# Mutating a minibinder against CbiX

The target was CbiX, a cobalamin biosynthesis protein from Actinomycetota, or possibly one domain of it. Its site centred on two strands, one at the N-terminus, and the neighbouring loops and helices.

Target sequence: MRSDAVGSSCVVGHRGGPYRSDVPDTVLLIAHGSRNPAAQTDHERLCGSVGAAAGITVRPAYLELAEPSITDAIDSAVADGAAQVRLVPLFLHTGNHVARDIPEIVEAARRAHPEVVIILDEHVGADPALVDLIAARI

Starting 64-residue binder: QPEEYYEIIYNEKGEIAEIKIYYKDKLIGTVPFRDKNGNKLDAARVEEMMRAYLRYIERLKRRQ

A model of the two together, with the target as the first chain:
Amino acid sequence: MRSDAVGSSCVVGHRGGPYRSDVPDTVLLIAHGSRNPAAQTDHERLCGSVGAAAGITVRPAYLELAEPSITDAIDSAVADGAAQVRLVPLFLHTGNHVARDIPEIVEAARRAHPEVVIILDEHVGADPALVDLIAARI
Amino acid sequence: QPEEYYEIIYNEKGEIAEIKIYYKDKLIGTVPFRDKNGNKLDAARVEEMMRAYLRYIERLKRRQ
Repeated sequence: MRSDAVGSSCVVGHRGGPYRSDVPDTVLLIAHGSRNPAAQTDHERLCGSVGAAAGITVRPAYLELAEPSITDAIDSAVADGAAQVRLVPLFLHTGNHVARDIPEIVEAARRAHPEVVIILDEHVGADPALVDLIAARI
Repeated sequence: QPEEYYEIIYNEKGEIAEIKIYYKDKLIGTVPFRDKNGNKLDAARVEEMMRAYLRYIERLKRRQ
């Protein structure tokens, strides 16, 4: 197998107008996971509230210690008919989980579901809106 | 190299098998051109997947 790198001027297709395909069918909010069931209850409540606010299916996923795993959550979304899945890591900092572990899981999921759009979004700590949220509390 | 680029992956027959899309040296997504049996995927589906990843890059640019 061989590859060629091609610059942005060779991008296929047109970038214009709104597309329904740029709205995910399912969003997975990724938590680290905890043995404390209160943490799972909090995470499920957040998924429900964000889902209601956005009008999109939002489901929990966990890196470890709780179900479903990230892999299982992606598999389930695809089995339910999702053609586009977006993963949102609920992490404040760029640790090894954000920088390595979650990206590796997503890469494997793309190989398992080659015809599904799987987007790993930035972790929430990278969003400038977090500054406004915190500043409003102090 | 440009912030936004893609990498073309060829199979052993020299046919395009997939494209990898990058933004700021991070892999954004992979779009197959052929299924696991080597058959061409529908061109409209391939374009739809490409557009979805490129639209996400535009969202990233606006988030800054």

All structures and binding effects were computed, not measured. Each mutant was compared with the baseline, the best design so far, and only improvements were carried forward. Residues belong to the binder unless labelled as the target's.

## Arg59 to Lys

Arg59, on the binder's helix, sat near the like charge of target Arg86. Placing lysine there left predicted binding where it was. The two positive charges remained close, which probably explains why.

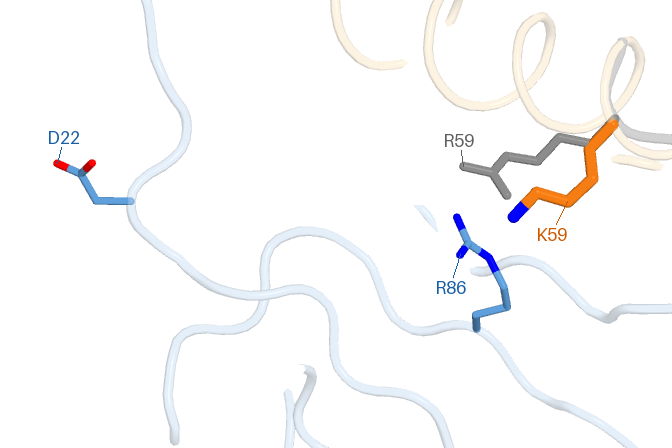
Arg59 to Lys near target Asp22 and Arg86, with the old side chain gray, the new orange and target residues blue. Here and below, any dashes link polar atoms that lie close in one sampled model; the text goes by what most predictions agree on, which may be fewer bonds.

## Glu4 to Thr, Glu58 to Asp, Leu60 to Asp

Glu4, in the first strand, paired backbones with target Ser8. On the helix, Glu58 had no lasting partner and Leu60 rested against target Glu122. According to the prediction, this mutant was far worse at holding the target. Thr4 lost the pairing and Asp60 put negative charge beside target Glu122; either could have hurt.

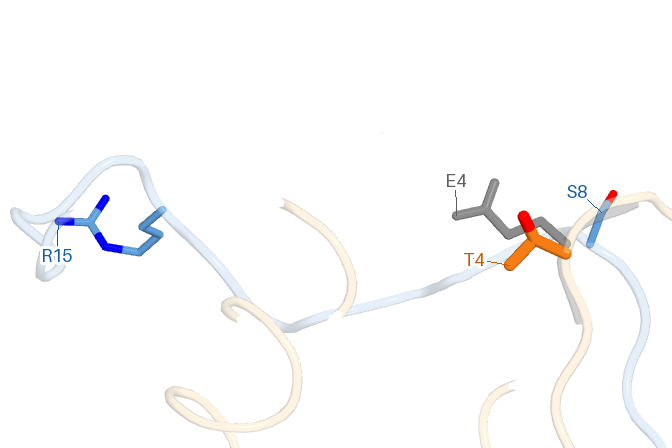
Glu4 to Thr near target Ser8 and Arg15.

## Pro2 to Ser

Pro2, in a loop, grazed target Gly7 and Ser8. The serine mutant's computed binding matched the baseline. Ser2 made no lasting contact, suggesting a peripheral position.

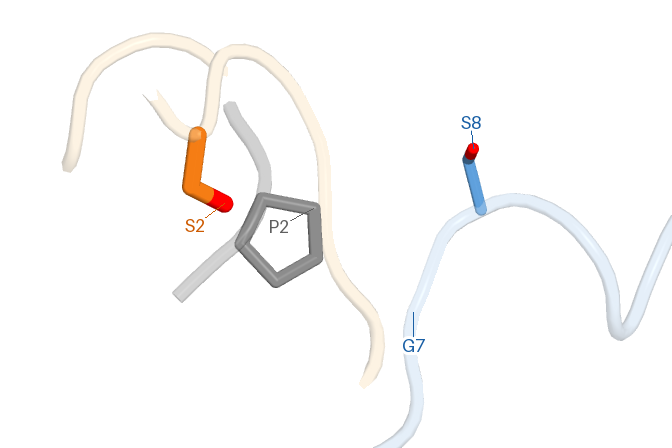
Pro2 to Ser near target Gly7 and Ser8.

## Tyr6 to Trp, Asp35 to Leu, Lys61 to Arg

Tyr6 paired backbones with target Val6 and packed against target Val6, Cys10 and Val11. Loop residue Asp35 brushed target Glu115, while helical Lys61 had no partner. The mutations were predicted to be strongly affinity-reducing. No reliable bound arrangement emerged; tryptophan's larger ring may have crowded the strand, but it was not tested alone.

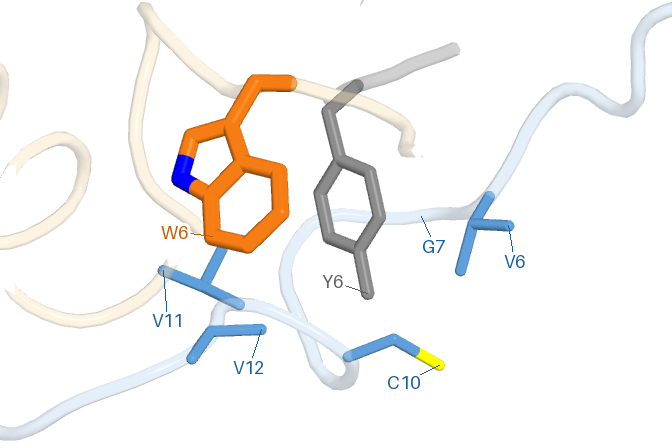
Tyr6 to Trp, overlaid on the baseline pose, near target Val6, Cys10 and Val11.

## Leu41 to Glu, Tyr56 to Gln, Arg63 to Lys

Loop residue Leu41 touched target Glu115. On the helix, Tyr56 covered target Ile119 and Asp121, and Arg63 formed salt bridges with target Asp121 and Glu122. Together, the mutations shifted predicted binding sharply for the worse. Gln56 hydrogen-bonded to target Arg86 and Asp121, but Glu41 faced a like charge and Lys63 lost both bridges, so electrostatics plausibly contributed.

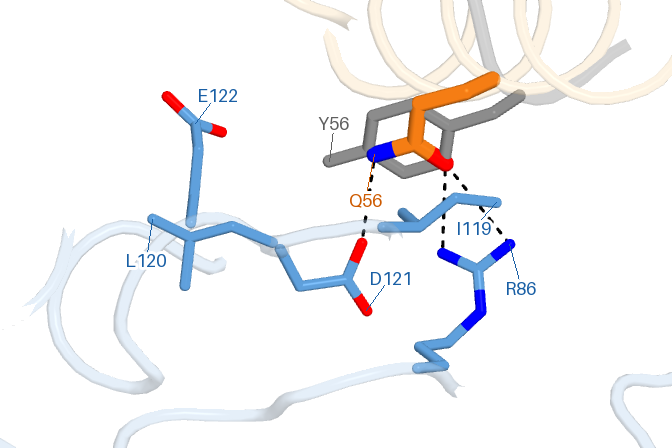
Tyr56 to Gln near target Arg86, Ile119 and Asp121.

## Leu27 to Tyr, Glu48 to Gln

Leu27, in the third strand, skimmed target Arg110; helical Glu48 had no regular contact. The mutant was predicted to hold the target no better or worse. Tyr27 lay against target Arg110, apparently adding little.

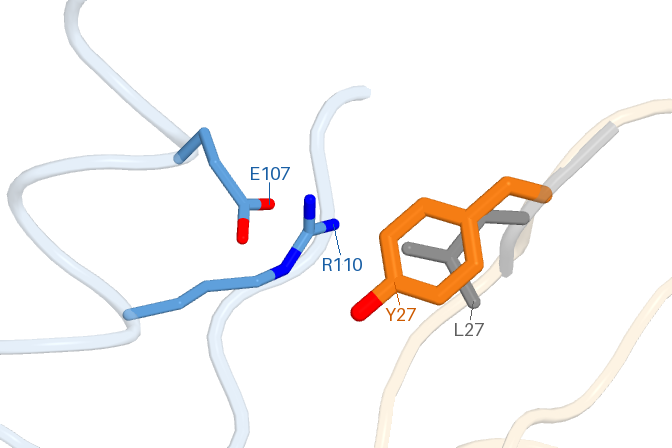
Leu27 to Tyr near target Glu107 and Arg110.

## Ile8 to Lys, Ile9 to Val

Ile8 paired backbones with target Asp4 and touched target Val6, while Ile9 touched target Met1. Modelled binding was on a par with the baseline. These contacts survived, probably because backbone pairing tolerates different side chains and lysine's hydrocarbon stem can still pack.

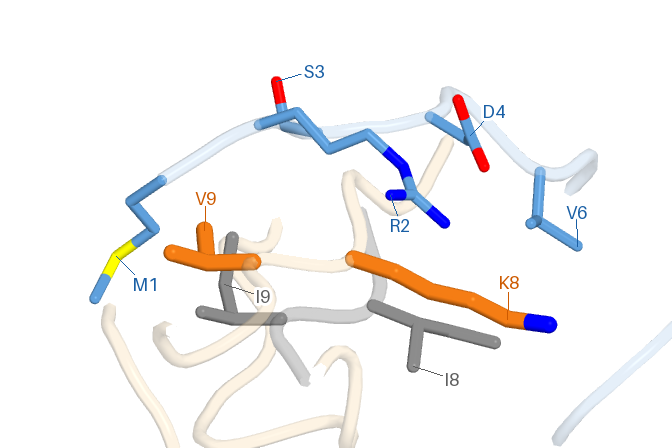
Ile8 to Lys and Ile9 to Val near target Met1, Asp4 and Val6.

## Glu4 to Ala, Arg59 to Tyr

Glu4 paired with target Ser8, and Arg59 neighboured target Arg86. The prediction classed these mutations as affinity-reducing. Tyr59 removed the like-charge pairing, but both new residues made only glancing contacts and Leu60 left target Glu122. The losses may have outweighed any relief.

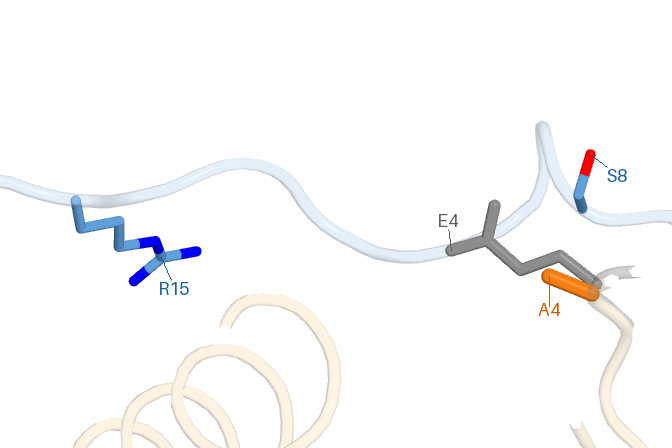
Glu4 to Ala near target Ser8 and Arg15.

## Pro32 to Asp

Pro32, in the third strand, packed against target Pro114. Aspartate here gave predicted binding a large unfavorable shift. It scarcely reached that proline, and Leu41 lost target Glu115. A negative charge probably suited this nonpolar ring and its acidic neighbour poorly.

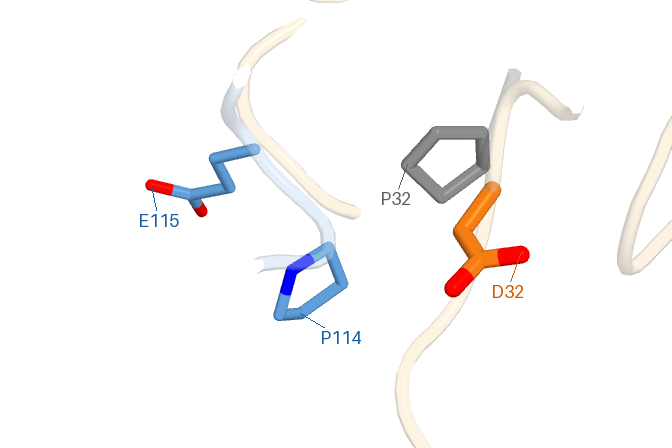
Pro32 to Asp near target Pro114 and Glu115.

## Glu4 to Asp, Glu48 to Met, Tyr53 to Arg

Glu4 paired with target Ser8, and Glu48 was unengaged. Helical Tyr53 lay across target Val117, Ile118 and Ile119, hydrogen-bonding to the middle residue's backbone. The mutant was predicted to hold the target far less well. It could not be placed reliably. Putting a charged arginine on that hydrophobic strand is a plausible cause, though not an isolated one.

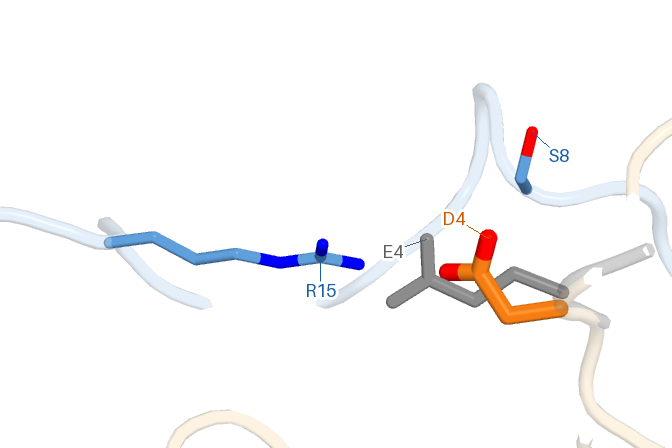
Glu4 to Asp, overlaid on the baseline pose, near target Ser8 and Arg15.

## Tyr10 to Asp, Arg51 to Leu

Tyr10 paired backbones with target Arg2 and hydrogen-bonded to target Asp4; helical Arg51 bonded to the backbone of target His14. Computed binding came out level with the baseline. Leu51 had no partner, but Asp10 formed a salt bridge with target Arg2 and Ile8 gained a backbone bond there, perhaps offsetting contacts lost by Glu4 and Tyr6.

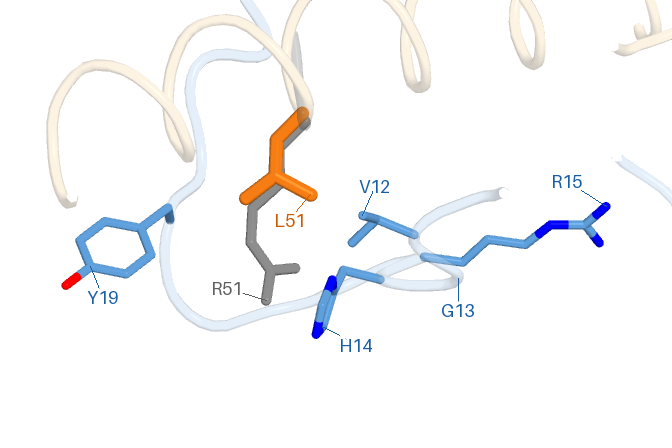
Arg51 to Leu near target His14, Arg15 and Tyr19.

## Arg45 to Val, Glu48 to Asp, Leu54 to Val

Along the helix, Arg45 formed a salt bridge with target Glu115, Glu48 was free, and Leu54 touched target Val11. This set was computed to be strongly affinity-reducing. Asp48 gained bridges to target Arg15 and Arg20, but neither valine kept contact. Valine and aspartate also suit helices poorly, which may have contributed.

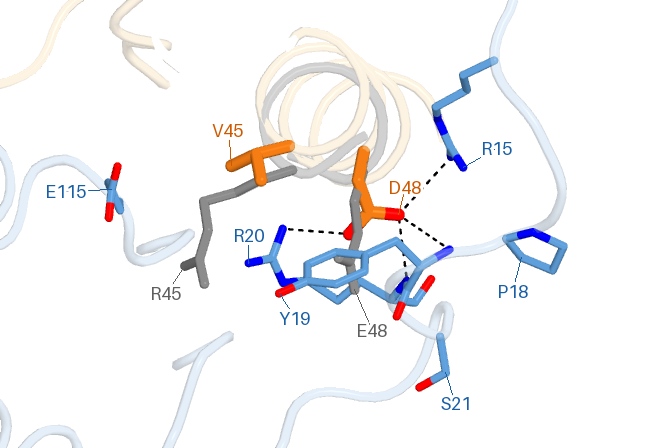
Glu48 to Asp and Arg45 to Val near target Arg15, Arg20 and Glu115.

## Met49 to Leu

Helical Met49 nestled against target Glu115 and Val117. Leucine, placed in the baseline, shifted predicted binding very unfavorably. No dependable complex was available to explain this, but branched leucine may not fit where flexible methionine did.

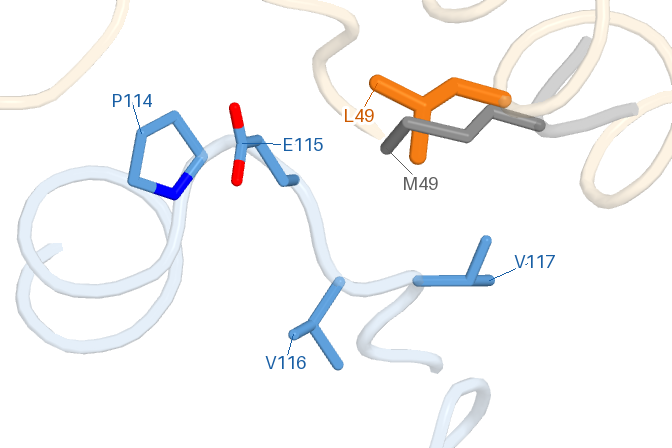
Met49 to Leu near target Glu115 and Val117.

## Glu4 to Trp, Tyr10 to Asp

Glu4 and Tyr10 tied the first strand to target Ser8 and Arg2. According to the prediction, the mutations made the binder worse at holding the target. Trp4 reached target Val11, but Asp10 had no partner, and Tyr6 and Ile8 lost their backbone bonds. Since Asp10 had been tolerated earlier, Trp4 or the combination probably disturbed the strand.

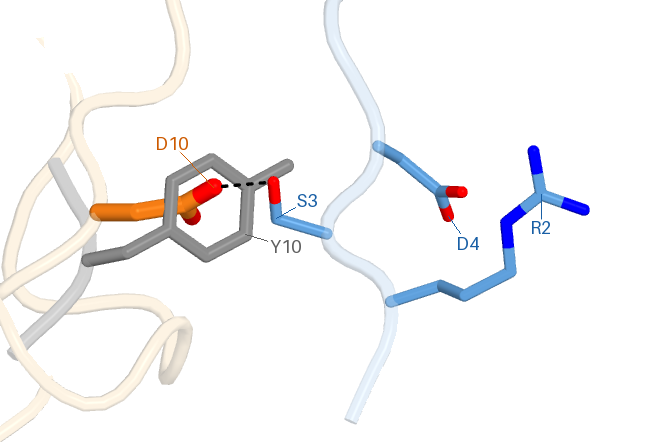
Tyr10 to Asp near target Arg2, Ser3 and Asp4.

## Ile9 to Leu, Tyr10 to Phe

Ile9 touched target Met1, and Tyr10 lay along target Arg2 through Asp4. The predicted result was parity with the baseline. Both replacements made only faint contact, suggesting that this end of the strand was forgiving.

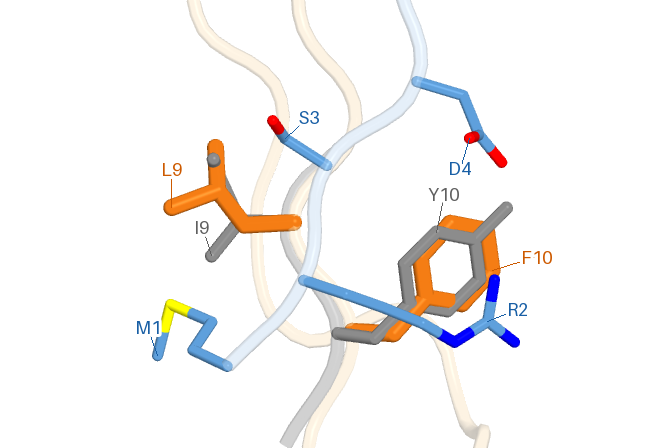
Tyr10 to Phe and Ile9 to Leu near target Met1, Arg2 and Asp4.

## Arg55 to Ala

Helical Arg55 packed against target Asp22 and formed a salt bridge with it. The mutation was predicted to be affinity-enhancing, and this mutant became the baseline. Ala55 kept the packing without the bridge. The contacts do not explain the gain, though alanine's small size and preference for helices might.

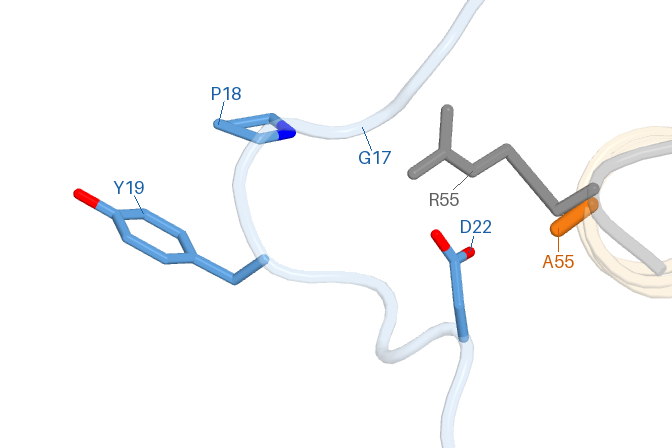
Arg55 to Ala near target Tyr19 and Asp22.

## Pro32 to Asn, Arg34 to Phe, Met50 to Arg

Pro32 rested on target Pro114; loop residue Arg34 and helical Met50 lacked stable contacts. The mutations shifted predicted binding favorably, and all three were kept. Asn32 packed against target Pro114 and hydrogen-bonded to its backbone, Phe34 brushed it, and Lys36 settled against it, while Arg50 remained unengaged. A fuller grip on that target loop may have helped, although no single mutation can be credited.

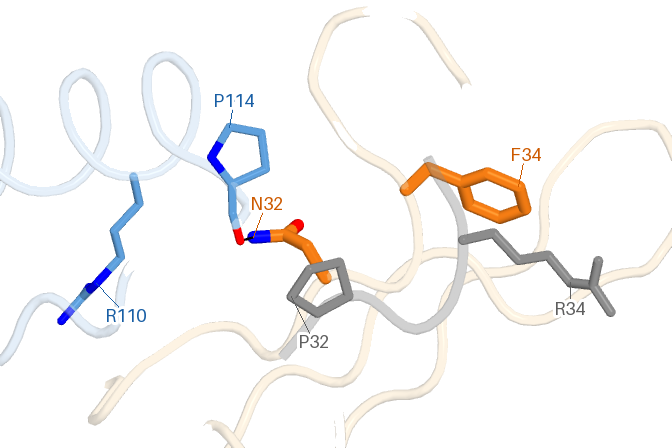
Pro32 to Asn and Arg34 to Phe near target Arg110 and Pro114.

## Asn32 to His

Asn32 held target Pro114 through packing and a hydrogen bond. Histidine was predicted to make the binder no better or worse, so asparagine stayed. His32 preserved both interactions and also touched target Arg110, suggesting that either hydrogen-bond donor would serve.

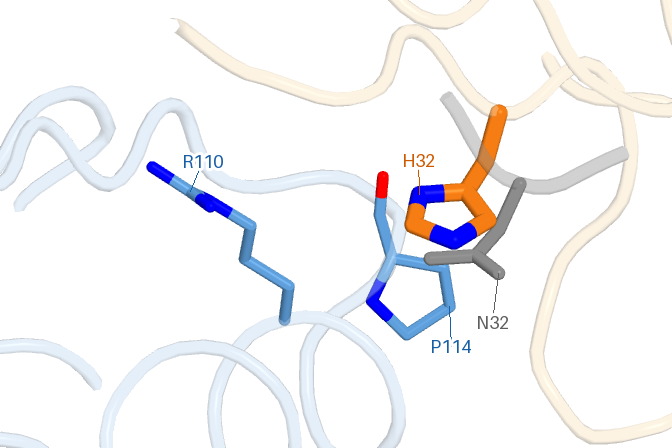
Asn32 to His near target Arg110 and Pro114.

## Thr30 to Ile, Arg51 to Ala

Thr30, in the third strand, grazed target Arg110, and Arg51 now only skimmed target His14. Computed binding showed a gain over the baseline, and both mutations were kept. Ile30 packed against target Arg110, perhaps using its hydrocarbon stem, while Ala51 lightly touched target Tyr19 and Ser21. Added packing or reduced bulk could have been responsible.

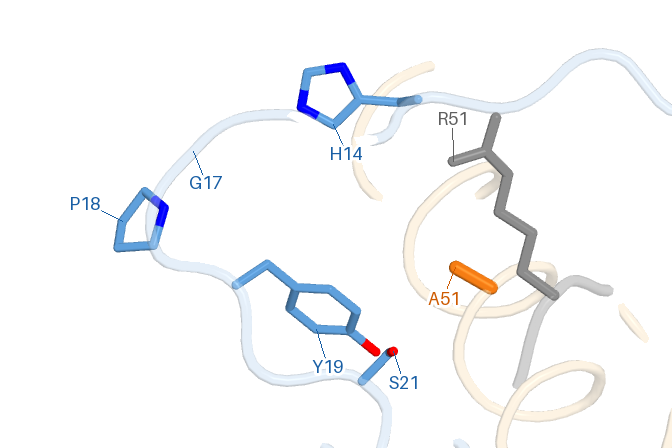
Arg51 to Ala near target His14, Tyr19 and Ser21.

## The resulting design

The best design combined Thr30 to Ile, Pro32 to Asn, Arg34 to Phe, Met50 to Arg, Arg51 to Ala and Arg55 to Ala. Its predicted binding was far better than the starting design's, and its interface was modelled with confidence.

Final sequence: QPEEYYEIIYNEKGEIAEIKIYYKDKLIGIVNFFDKNGNKLDAARVEEMRAAYLAYIERLKRRQ

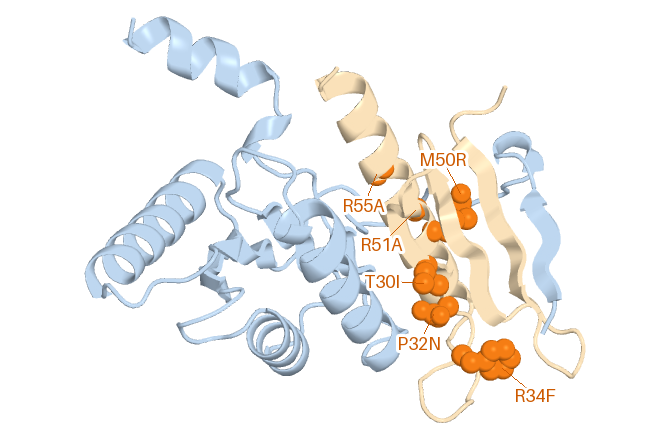
The final complex, with the target pale blue, the binder pale orange and mutated side chains as orange spheres.

## What this target wants from a binder

The predictions favored a first strand paired with the target's N-terminal strand through the backbones of Tyr6, Ile8 and Tyr10. Side chains at positions 8 to 10 could vary, whereas every mutant altering Glu4 lost ground, always alongside other mutations.

On the helix, they favored methionine at 49, where even leucine was costly. Aromatic Tyr53 and Tyr56 over target Val117 through Asp121, and positive Arg63 beside target Asp121 and Glu122, also looked worth keeping, though none was tested alone. Small alanine was preferred at 55, and possibly at 51. In the third strand, asparagine or histidine at 32 suited target Pro114, and nonpolar isoleucine at 30 accompanied a gain.

The predictions argued against aspartate at 32 and, less directly, against acids facing target Glu115 or Glu122, extra bulk at 6 and charge at 53. Salt bridges alone were a poor guide: one was lost in an improved mutant, while new ones failed to rescue another.